# Single and combined edits to a minibinder for a DJ-1/PfpI family protein

The target was a DJ-1/PfpI family protein from an Anaerolineales bacterium.

Target sequence: MSHNKQMTLPDILILVAPHFEEKAVVYCLSTLRQQGLLVSLVSITPGKVQSRRGMSLCPDASLSEMEDLLATAPADKHQLVLLAGGADCAATILADPRTHYLVQRVLQRGGWLATMAETYELVRETGLLHADWLDRFLRQGSGVETAVFVQQIVDCMAAI

Starting binder sequence: SRREREIASLEDQLESTRRQLRFWKRVRKRARNAPDANSPDGKKRIQDITDFMEVLKKRERSLERRLAALR

Predicted structure:
Amino acid sequence: MSHNKQMTLPDILILVAPHFEEKAVVYCLSTLRQQGLLVSLVSITPGKVQSRRGMSLCPDASLSEMEDLLATAPADKHQLVLLAGGADCAATILADPRTHYLVQRVLQRGGWLATMAETYELVRETGLLHADWLDRFLRQGSGVETAVFVQQIVDCMAAI
Amino acid sequence: SRREREIASLEDQLESTRRQLRFWKRVRKRARNAPDANSPDGKKRIQDITDFMEVLKKRERSLERRLAALR
């Protein structure tokens, strides 16, 4: 279980749920942190979260803790929320109302939503994105390797 | 014009809100049909979805009123 009671305001939130694709998530987390970005691993379930192939990770925060932190964030702090794949993980994340509260707050503040390729269609189904937010939606295109996608995230954050 | 841009933005937000309501109706239906629907966790999940749908319905009504005032 995460005991992180002192959280810095992250640049990037990686949302995970049970059955997350561990190879892609760990690569994103590690590479983005190596770039000097403040990255929080955020789980929708309490305690440790287990990946698709059985890796257990301790998240940095729960969804509720992150919502509370972001409620106090400066209005001009731009953040990126990354929805982890695979399909089962993304479906679980998107079926939690707290995810919708969080994503809307980030987008309303001028932030970004990013999705791994297998989660794009699930995001479309939710109706979350209206026209004002479409240019701040970064999706991993079909056939785009994780390393290329992470560089797109880095470039996005540098332009802010 | 500024007024025209505001109307278009509110219309997009209203459509988004209505799409979200349709999505959450489906999610709630699945939660009600799940094997654990009558467990404490299942009941809480259904209630949380219902509460969020009420937030969306209030937002829908607010957007409709704002559009009516501008049109």
């Amino acid at each position: 279980m995460s005991h992180n009671k002192q959280m810095t305001l992250p640049d990037i939130l990686i949302l995970v749920a049970p059955h997350f694709e561990e190879k892609a998530v760990v690569y994103c987390l590690s590479t983005l942190r190596q770039q000097g970005l403040l990255v929080s691993l955020v789980s929708i379930t309490p305690g440790k979260v287990q990946s698709r192939r059985g890796m257990s990770l301790c998240p940095d925060a729960s969804l509720s803790e992150m919502e509370d932190l972001l409620a106090t964030a400066p209005a001009d702090k731009h953040q990126l929320v990354l929805l982890a794949g695979g399909a089962d993980c993304a479906a679980t994340i998107l079926a939690d109302p707290r995810t919708h509260y969080l994503v809307q707050r980030v987008l309303q503040r001028g932030g970004w939503l990013a999705t791994m390729a297998e989660t794009y269609e699930l995001v479309r189904e939710t109706g979350l994105l209206h026209a004002d937010w479409l240019d701040r939606f970064l999706r991993q295109g079909s056939g785009v390797e994780t390393a290329v996608f992470v560089q797109q995230i880095v470039d996005c954050m540098a332009a802010i | 014009s500024r007024r025209e841009r505001e109307i278009a933005s509110l219309e997009d937000q209203l459509e988004s809100t209505r799409r979200q309501l349709r999505f959450w109706k489906r999610v709630r239906k699945r939660a009600r049909n799940a094997p654990d629907a009558n467990s404490p966790d299942g009941k809480k999940r259904i209630q949380d979805i219902t509460d969020f749908m009420e937030v969306l319905k209030k937002r829908e009504r607010s957007l409709e009123r704002r559009l009516a005032a501008l049109r």

All structures and binding outcomes reported here were computed, not measured.

## 1. Position 55

The starting design served as the first baseline. In its second helix, V55, which only grazed target Y101, was edited from V to T. The variant was predicted to bind much more weakly and was set aside. T55 kept no consistent contact with the target, and binder F23 lost touch with target H100. Threonine is about the size of valine, so the likely problem was a hydroxyl group where a nonpolar surface had been.

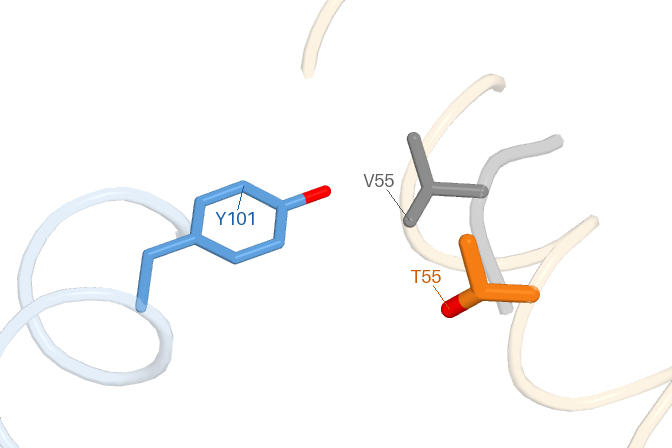
V to T at position 55 beside target Y101, with the old side chain in gray, the new one in orange and target residues in blue. In every panel, a dashed line is a polar contact in that particular model; the text follows the consensus of the predictions, so the two can differ.

## 2. Position 9

S9, in the first helix, formed a hydrogen bond with target D132 and was changed from S to Q. Computed binding went down sharply. Q9 found no lasting partner, and a new contact between binder F23 and target E125 did not compensate. Glutamine may have carried its polar group too far from the helix to replace the serine hydroxyl.

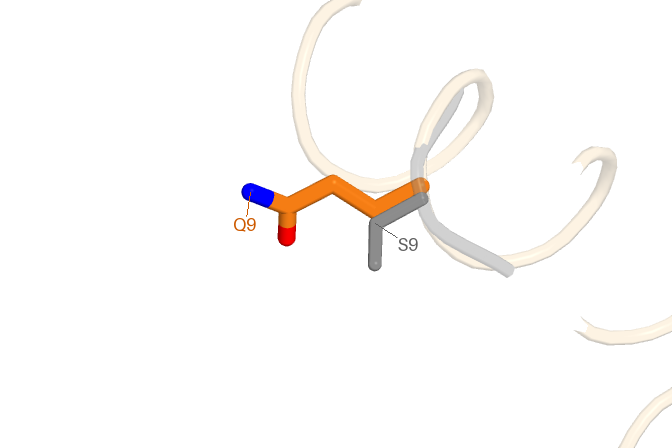
S to Q at position 9, with the old binder overlaid on the new pose and no target residue near enough to draw.

## 3. Position 9

A shorter amide, S to N at position 9, was next tested in place of the serine bonded to target D132. This variant was also predicted to bind far more weakly. It could not be placed reliably on the target. Together, the two amides suggested that the site depended on serine's small size or hydroxyl geometry, and that polarity alone was insufficient.

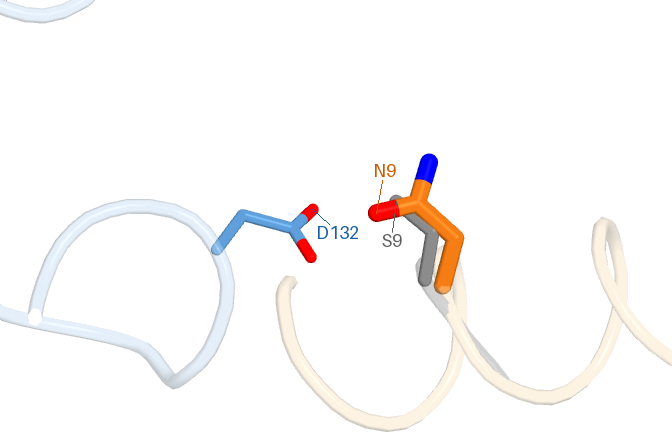
S to N at position 9 near target D132, with the variant overlaid on the earlier pose.

## 4. Position 19

R19, in the first helix, lay in marginal contact with target T126 and G127. The edit was R to S. A large drop in computed binding followed, and the binder's placement became uncertain. Serine may have been too short to reach this stretch of the target, although the faint original contacts did not explain so large a loss.

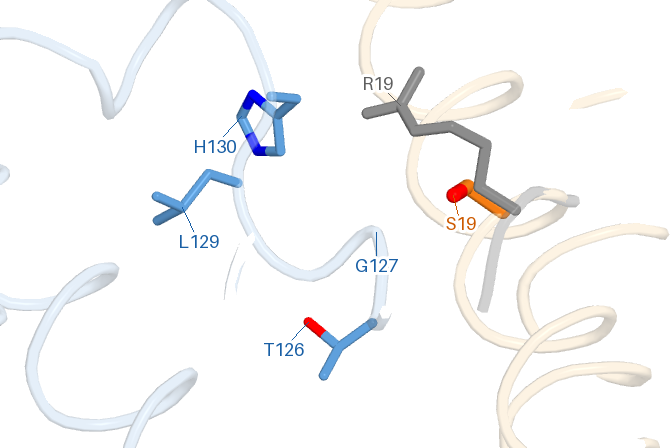
R to S at position 19, overlaid on the earlier pose with target T126, G127, L129 and H130.

## 5. Positions 13, 19 and 59

This variant combined Q to R at position 13, R to Y at position 19 and R to H at position 59. In the baseline, Q13 rested against target H130, R19 brushed target T126 and G127, and R59, in the second helix, hydrogen-bonded to target Q104.

The combination was predicted to bind much more weakly. The binder adopted a different pose, in which R13 formed a salt bridge with target D135 and a hydrogen bond to the backbone of target D132. Y19 grazed target D155, while H59 lay against target D132, L134 and D135 and hydrogen-bonded to target A131 and D135. These new polar contacts apparently did not make up for leaving the original arrangement. No single edit could be blamed.

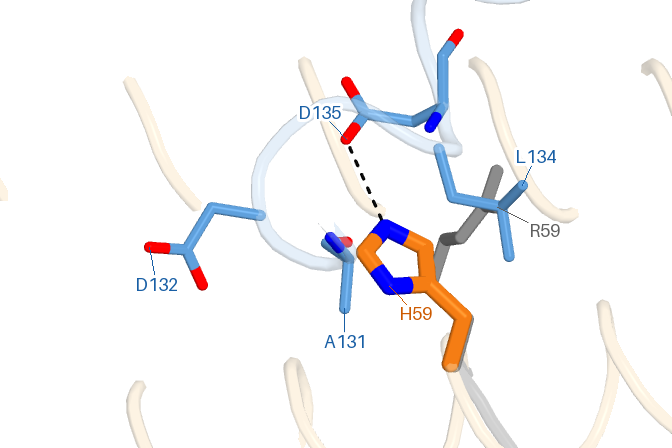
R to H at position 59 with target A131, D132, L134 and D135, the old binder overlaid on the new pose.

## 6. Positions 12, 16 and 49

The edits were D to E at position 12, S to D at position 16 and I to L at position 49. D12 had lightly touched target H130 and A131, and I49, in the second helix, had lightly touched target P97. S16 had lain against target H130 and hydrogen-bonded to the backbone of target G127.

Computed binding fell steeply, and no dependable pose emerged. A charged aspartate would be a poor substitute for a hydroxyl donating to a backbone carbonyl, which made position 16 a plausible cause, but that edit was not tested alone.

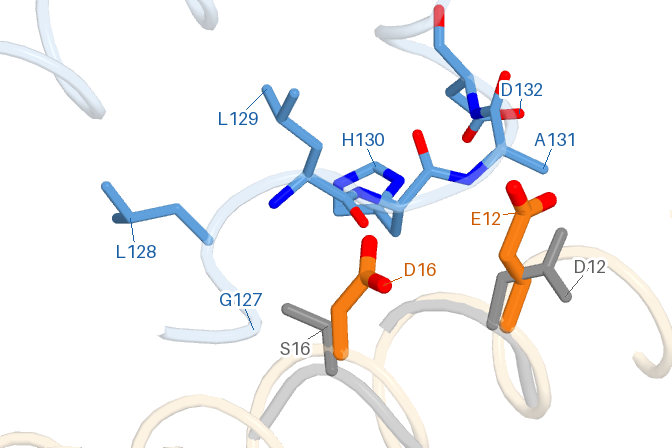
S to D at position 16 and D to E at position 12, overlaid on the earlier pose with target G127 through D132.

## 7. Position 20

Q20, midway along the first helix, hydrogen-bonded to target Q104 and nestled against target G127 and L128. With Q to H at this position, the binder was predicted to bind far more weakly. Its position on the target was poorly defined. A rigid ring probably could not reproduce the reach and bonding geometry of the flexible glutamine.

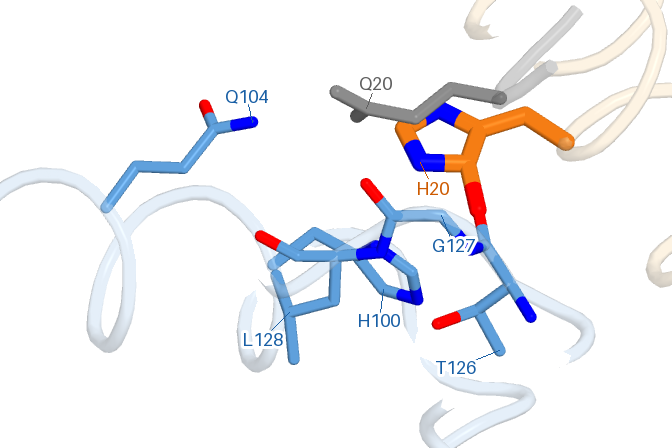
Q to H at position 20 among target H100, Q104, T126, G127 and L128.

## 8. Position 19

The arginine skimming target T126 and G127 was replaced again, this time by R to F at position 19. Computed binding went down by a wide margin, leaving no trustworthy pose. Phenylalanine offers bulk but no side-chain hydrogen bonding, which may have suited this partly polar edge of the target poorly.

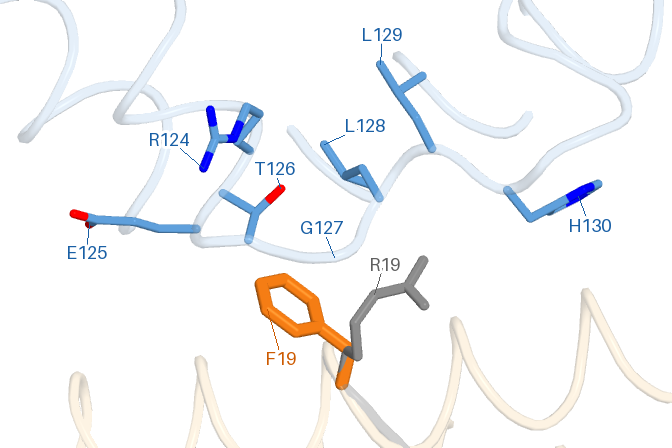
R to F at position 19, overlaid on the earlier pose with target R124 through H130.

## 9. Position 48

D48, in the second helix, made only glancing contact with target P97 and was edited from D to M. The variant was predicted to bind more weakly, though the loss was smaller than in the preceding variants. M48 settled against target P97 and R98, while binder F23 lost its contact with target H100. The added contact may have come at the expense of the fit nearby, and removing a negative charge near target R98 may also have mattered.

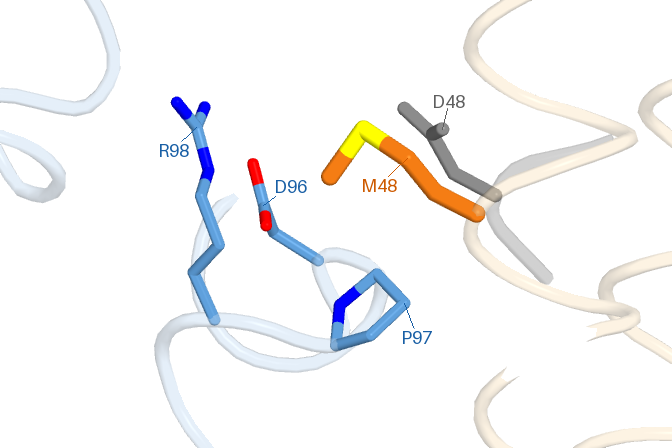
D to M at position 48 beside target D96, P97 and R98.

## 10. Position 23

The ring of F23, in the first helix, sat against target H100 and T126. The edit F to H lowered computed binding greatly. The variant had no well-supported pose. Histidine's smaller, more polar ring probably filled this space less well than a six-membered aromatic ring.

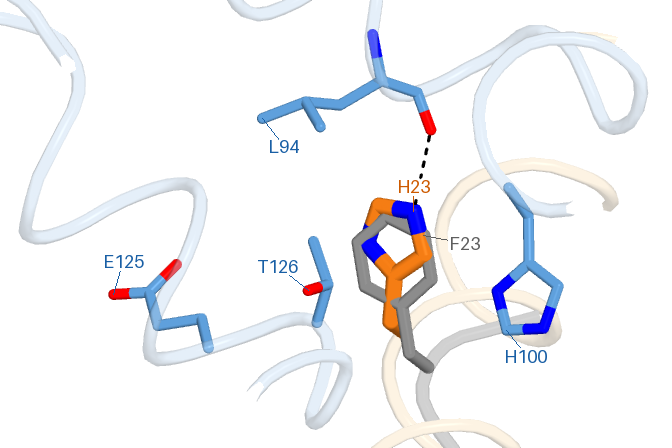
F to H at position 23 with target L94, H100, E125 and T126.

## 11. Positions 20, 23 and 24

Three first-helix edits were combined: Q to N at position 20, F to Y at position 23 and W to F at position 24. Q20 had bonded to target Q104 and contacted target G127 and L128. F23 had met target H100 and T126, and W24 had covered target A95, D96, P97 and H100.

The variant was predicted to bind much more weakly, and its docking was uncertain. Asparagine may have been too short to reach target Q104, but this variant alone could not separate that effect from the aromatic edits.

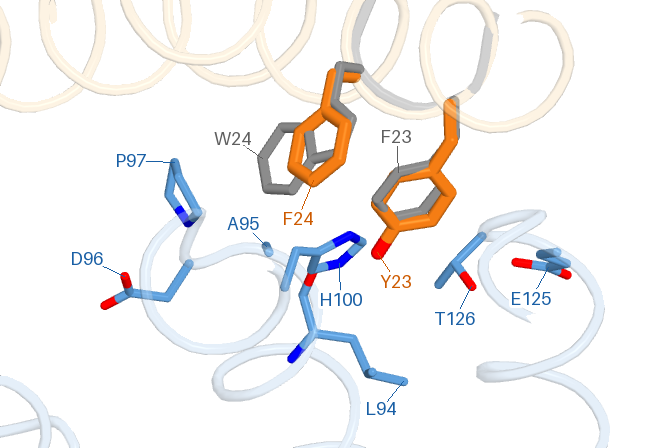
F to Y at position 23 and W to F at position 24, overlaid on the earlier pose with target L94 through P97, H100, E125 and T126.

## 12. Position 19

R19, with its slight contact to target T126 and G127, was changed from R to H. Computed binding went up, and this variant became the baseline. H19 hydrogen-bonded to the backbone of target E125 and rested against target G127. Histidine probably suited the site because it combined a compact ring with a well-placed hydrogen-bonding nitrogen. Serine lacked the reach, phenylalanine lacked the polar group, and arginine had formed no such bond.

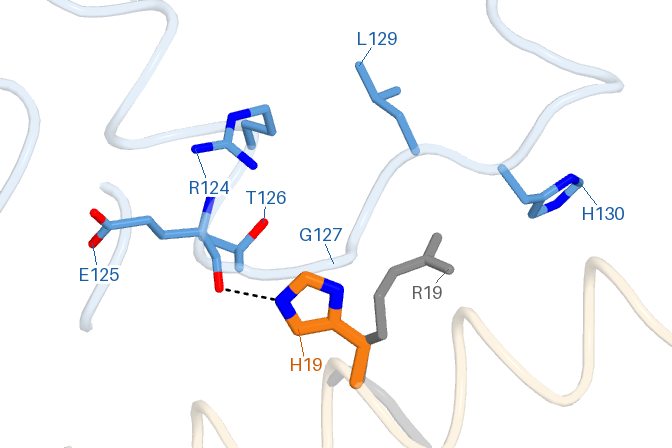
R to H at position 19 beside target R124 through G127, L129 and H130.

## 13. Position 20

On the baseline carrying H19, the edit Q to T at position 20 replaced the residue that linked target Q104 with target G127 and L128. The prediction was for far weaker binding, with no reliable placement. Threonine is short and branched, and probably could not span the gap. As with histidine, the result pointed to a need for glutamine's length and terminal amide.

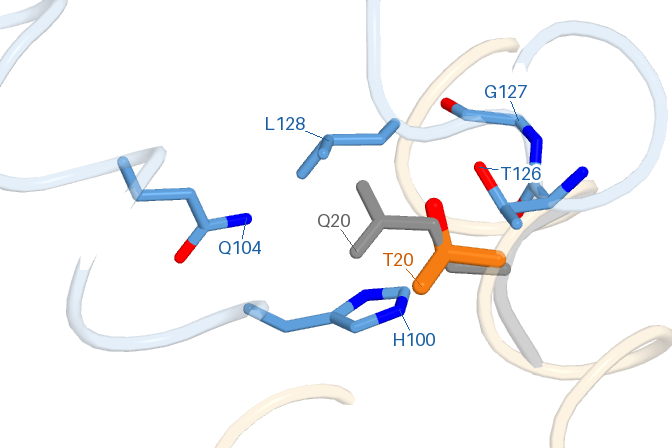
Q to T at position 20, overlaid on the earlier pose with target H100, Q104 and T126 through L128.

## 14. Position 52

F52, in the second helix, lay across target P97, H100 and Y101. It was edited from F to N. Computed binding dropped heavily, and the complex could not be modelled with confidence. A small amide probably could not cover this patch of ring-bearing target residues as an aromatic side chain did.

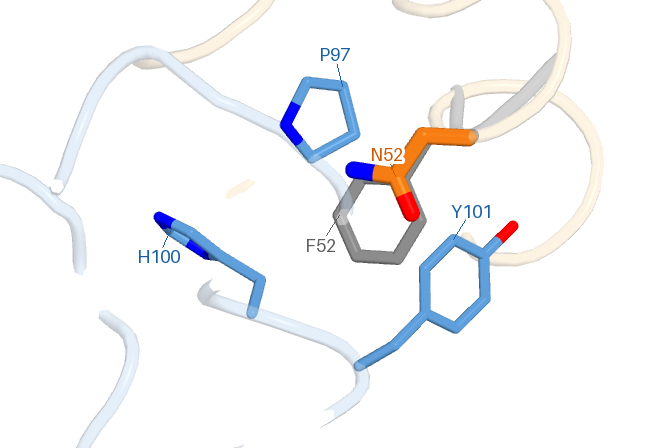
F to N at position 52, overlaid on the earlier pose with target P97, H100 and Y101.

## 15. Positions 12, 19 and 27

This variant carried D to L at position 12, H to V at position 19 and V to K at position 27, all in the first helix. In the current baseline, D12 contacted target H130 and A131 and bonded to the A131 backbone. H19 bonded to the backbone of target E125 and contacted target G127, while V27 grazed target A95.

The variant was predicted to bind much more weakly and lacked a credible pose. Neither leucine nor valine could supply a side-chain hydrogen bond, and lysine brought a charge next to a nonpolar alanine. Any of these could have contributed.

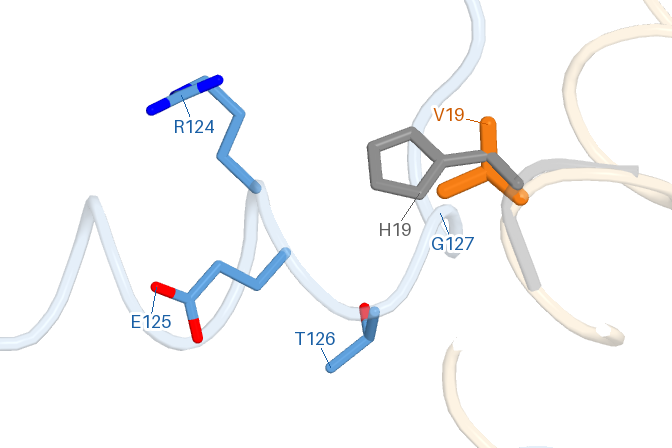
H to V at position 19 beside target R124, E125, T126 and G127.

## 16. Position 52

The phenylalanine covering target P97, H100 and Y101 was edited from F to Y at position 52. The variant was predicted to bind more tightly and was adopted as the baseline, which now held H19 and Y52. The tyrosine retained those contacts and added a hydrogen bond to target Q104. The gain probably came from adding a polar group while keeping the ring, which asparagine had given up.

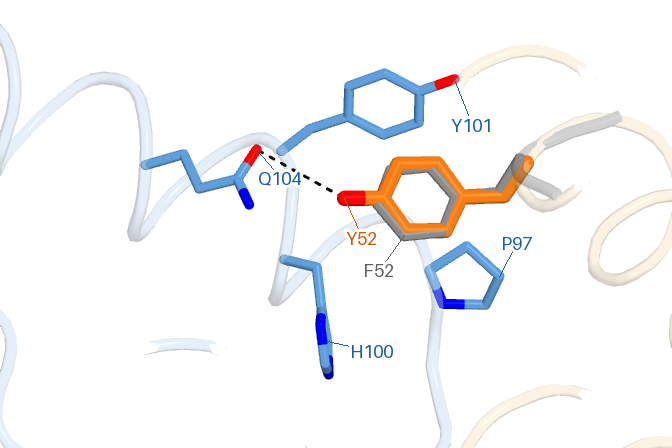
F to Y at position 52 with target P97, H100, Y101 and Q104.

## 17. Position 26

R26, in the first helix, had only a tenuous contact with target E125. After the edit R to M, computed binding was far lower. No pose could be assigned with confidence. Loss of attraction between arginine and the acidic E125 was a possible reason, but the light contact did not account for the size of the effect.

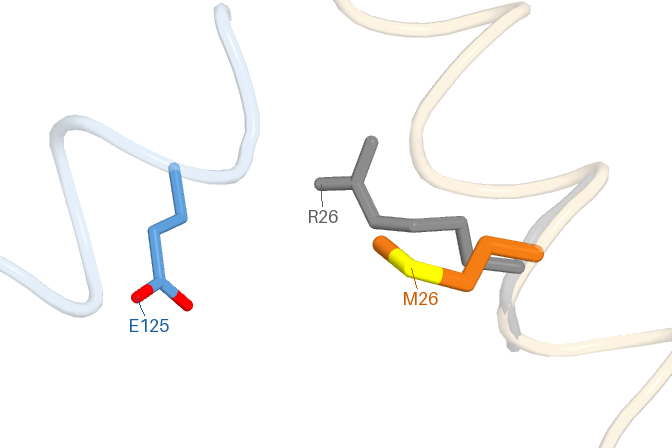
R to M at position 26, overlaid on the earlier pose near target E125.

## 18. Positions 19, 23 and 24

The edits were H to K at position 19, F to Y at position 23 and W to F at position 24. H19 had bonded to the backbone of target E125 and touched target G127. F23 had contacted target H100 and T126, and W24 had spanned target A95 through P97 and H100.

Computed binding was essentially unchanged, so the baseline was retained. K19 still touched target G127 but lacked the bond to E125. Y23 lay against target L94 and T126 and hydrogen-bonded to the L94 backbone, while F24 contacted target P97 and H100. Binder Q20 gained a hydrogen bond to target H100, and binder V27 closed against target A95. These gains may have offset the lost contacts. The tolerance of both aromatic edits here also cast suspicion on N20 in variant 11, although the two variants differed at other positions too.

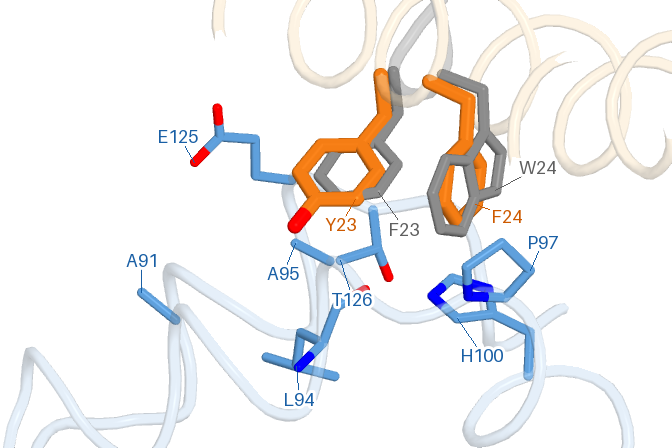
F to Y at position 23 and W to F at position 24 with target A91, L94, A95, P97, H100, E125 and T126.

## 19. Positions 23, 24 and 45

F to Y at position 23 and W to F at position 24 were combined with R to Y at position 45. In the baseline, F23 met target H100 and T126, and W24 covered target A95 through P97 and H100. R45, in the second helix, had no persistent target contact.

Computed binding went up, and all three edits were kept. Y23 again bonded to the backbone of target L94 and lay against target L94 and T126, with F24 against target P97 and H100. Y45 added a hydrogen bond to the backbone of target A95. The contacts from binder Q20 to target H100 and from binder V27 to target A95 reappeared, perhaps because the smaller F24 let the helix sit closer. This variant differed from variant 18 in having both H19 and Y45, so the gain could not be assigned to Y45 alone.

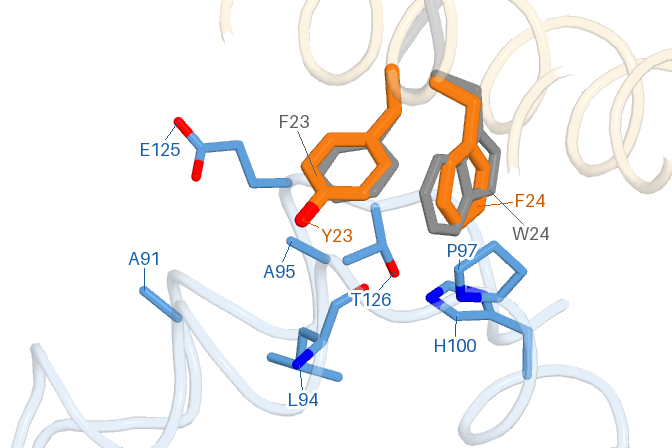
W to F at position 24 and F to Y at position 23 among target A91, L94, A95, P97, H100, E125 and T126.

## Final design

Variant 19 was the best design overall. It carried H19, Y23, F24, Y45 and Y52, had a confidently modelled interface, and was predicted to bind far more tightly than the starting design.

Final binder sequence: SRREREIASLEDQLESTRHQLRYFKRVRKRARNAPDANSPDGKKYIQDITDYMEVLKKRERSLERRLAALR

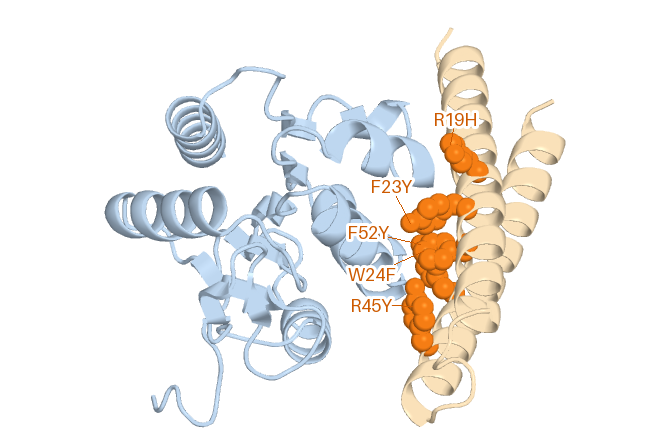
The final complex, with the target in pale blue, the binder in pale orange and side chains that differ from the start as orange spheres.

## What the predictions favored

On the target's helical patch from L94 to Y101, the predictions favored six-membered aromatic rings at binder positions 23, 24 and 52, flanked by nonpolar V27 and I49. Tyrosine fitted where its hydroxyl could reach a partner: target Q104 from position 52, and the backbones of target L94 and A95 from positions 23 and 45. Only the edit at position 52 was shown to help on its own.

Along the target's stretch from E125 to D132, the predictions favored precisely sized polar side chains. S9 bonded to target D132, while D12, S16 and H19 bonded to the target backbone at A131, G127 and E125, and Q13 rested against target H130. Q20 joined the two regions by reaching target H100 and Q104 while contacting target G127 and L128. Every variant that replaced it had much lower computed binding.

The predictions argued against amides at position 9, serine or phenylalanine at position 19, and smaller polar residues in place of the rings at positions 23 and 52. Peripheral residues also called for caution: R26, D48 and V55 made little contact with the target, yet the single edit tried at each lowered computed binding.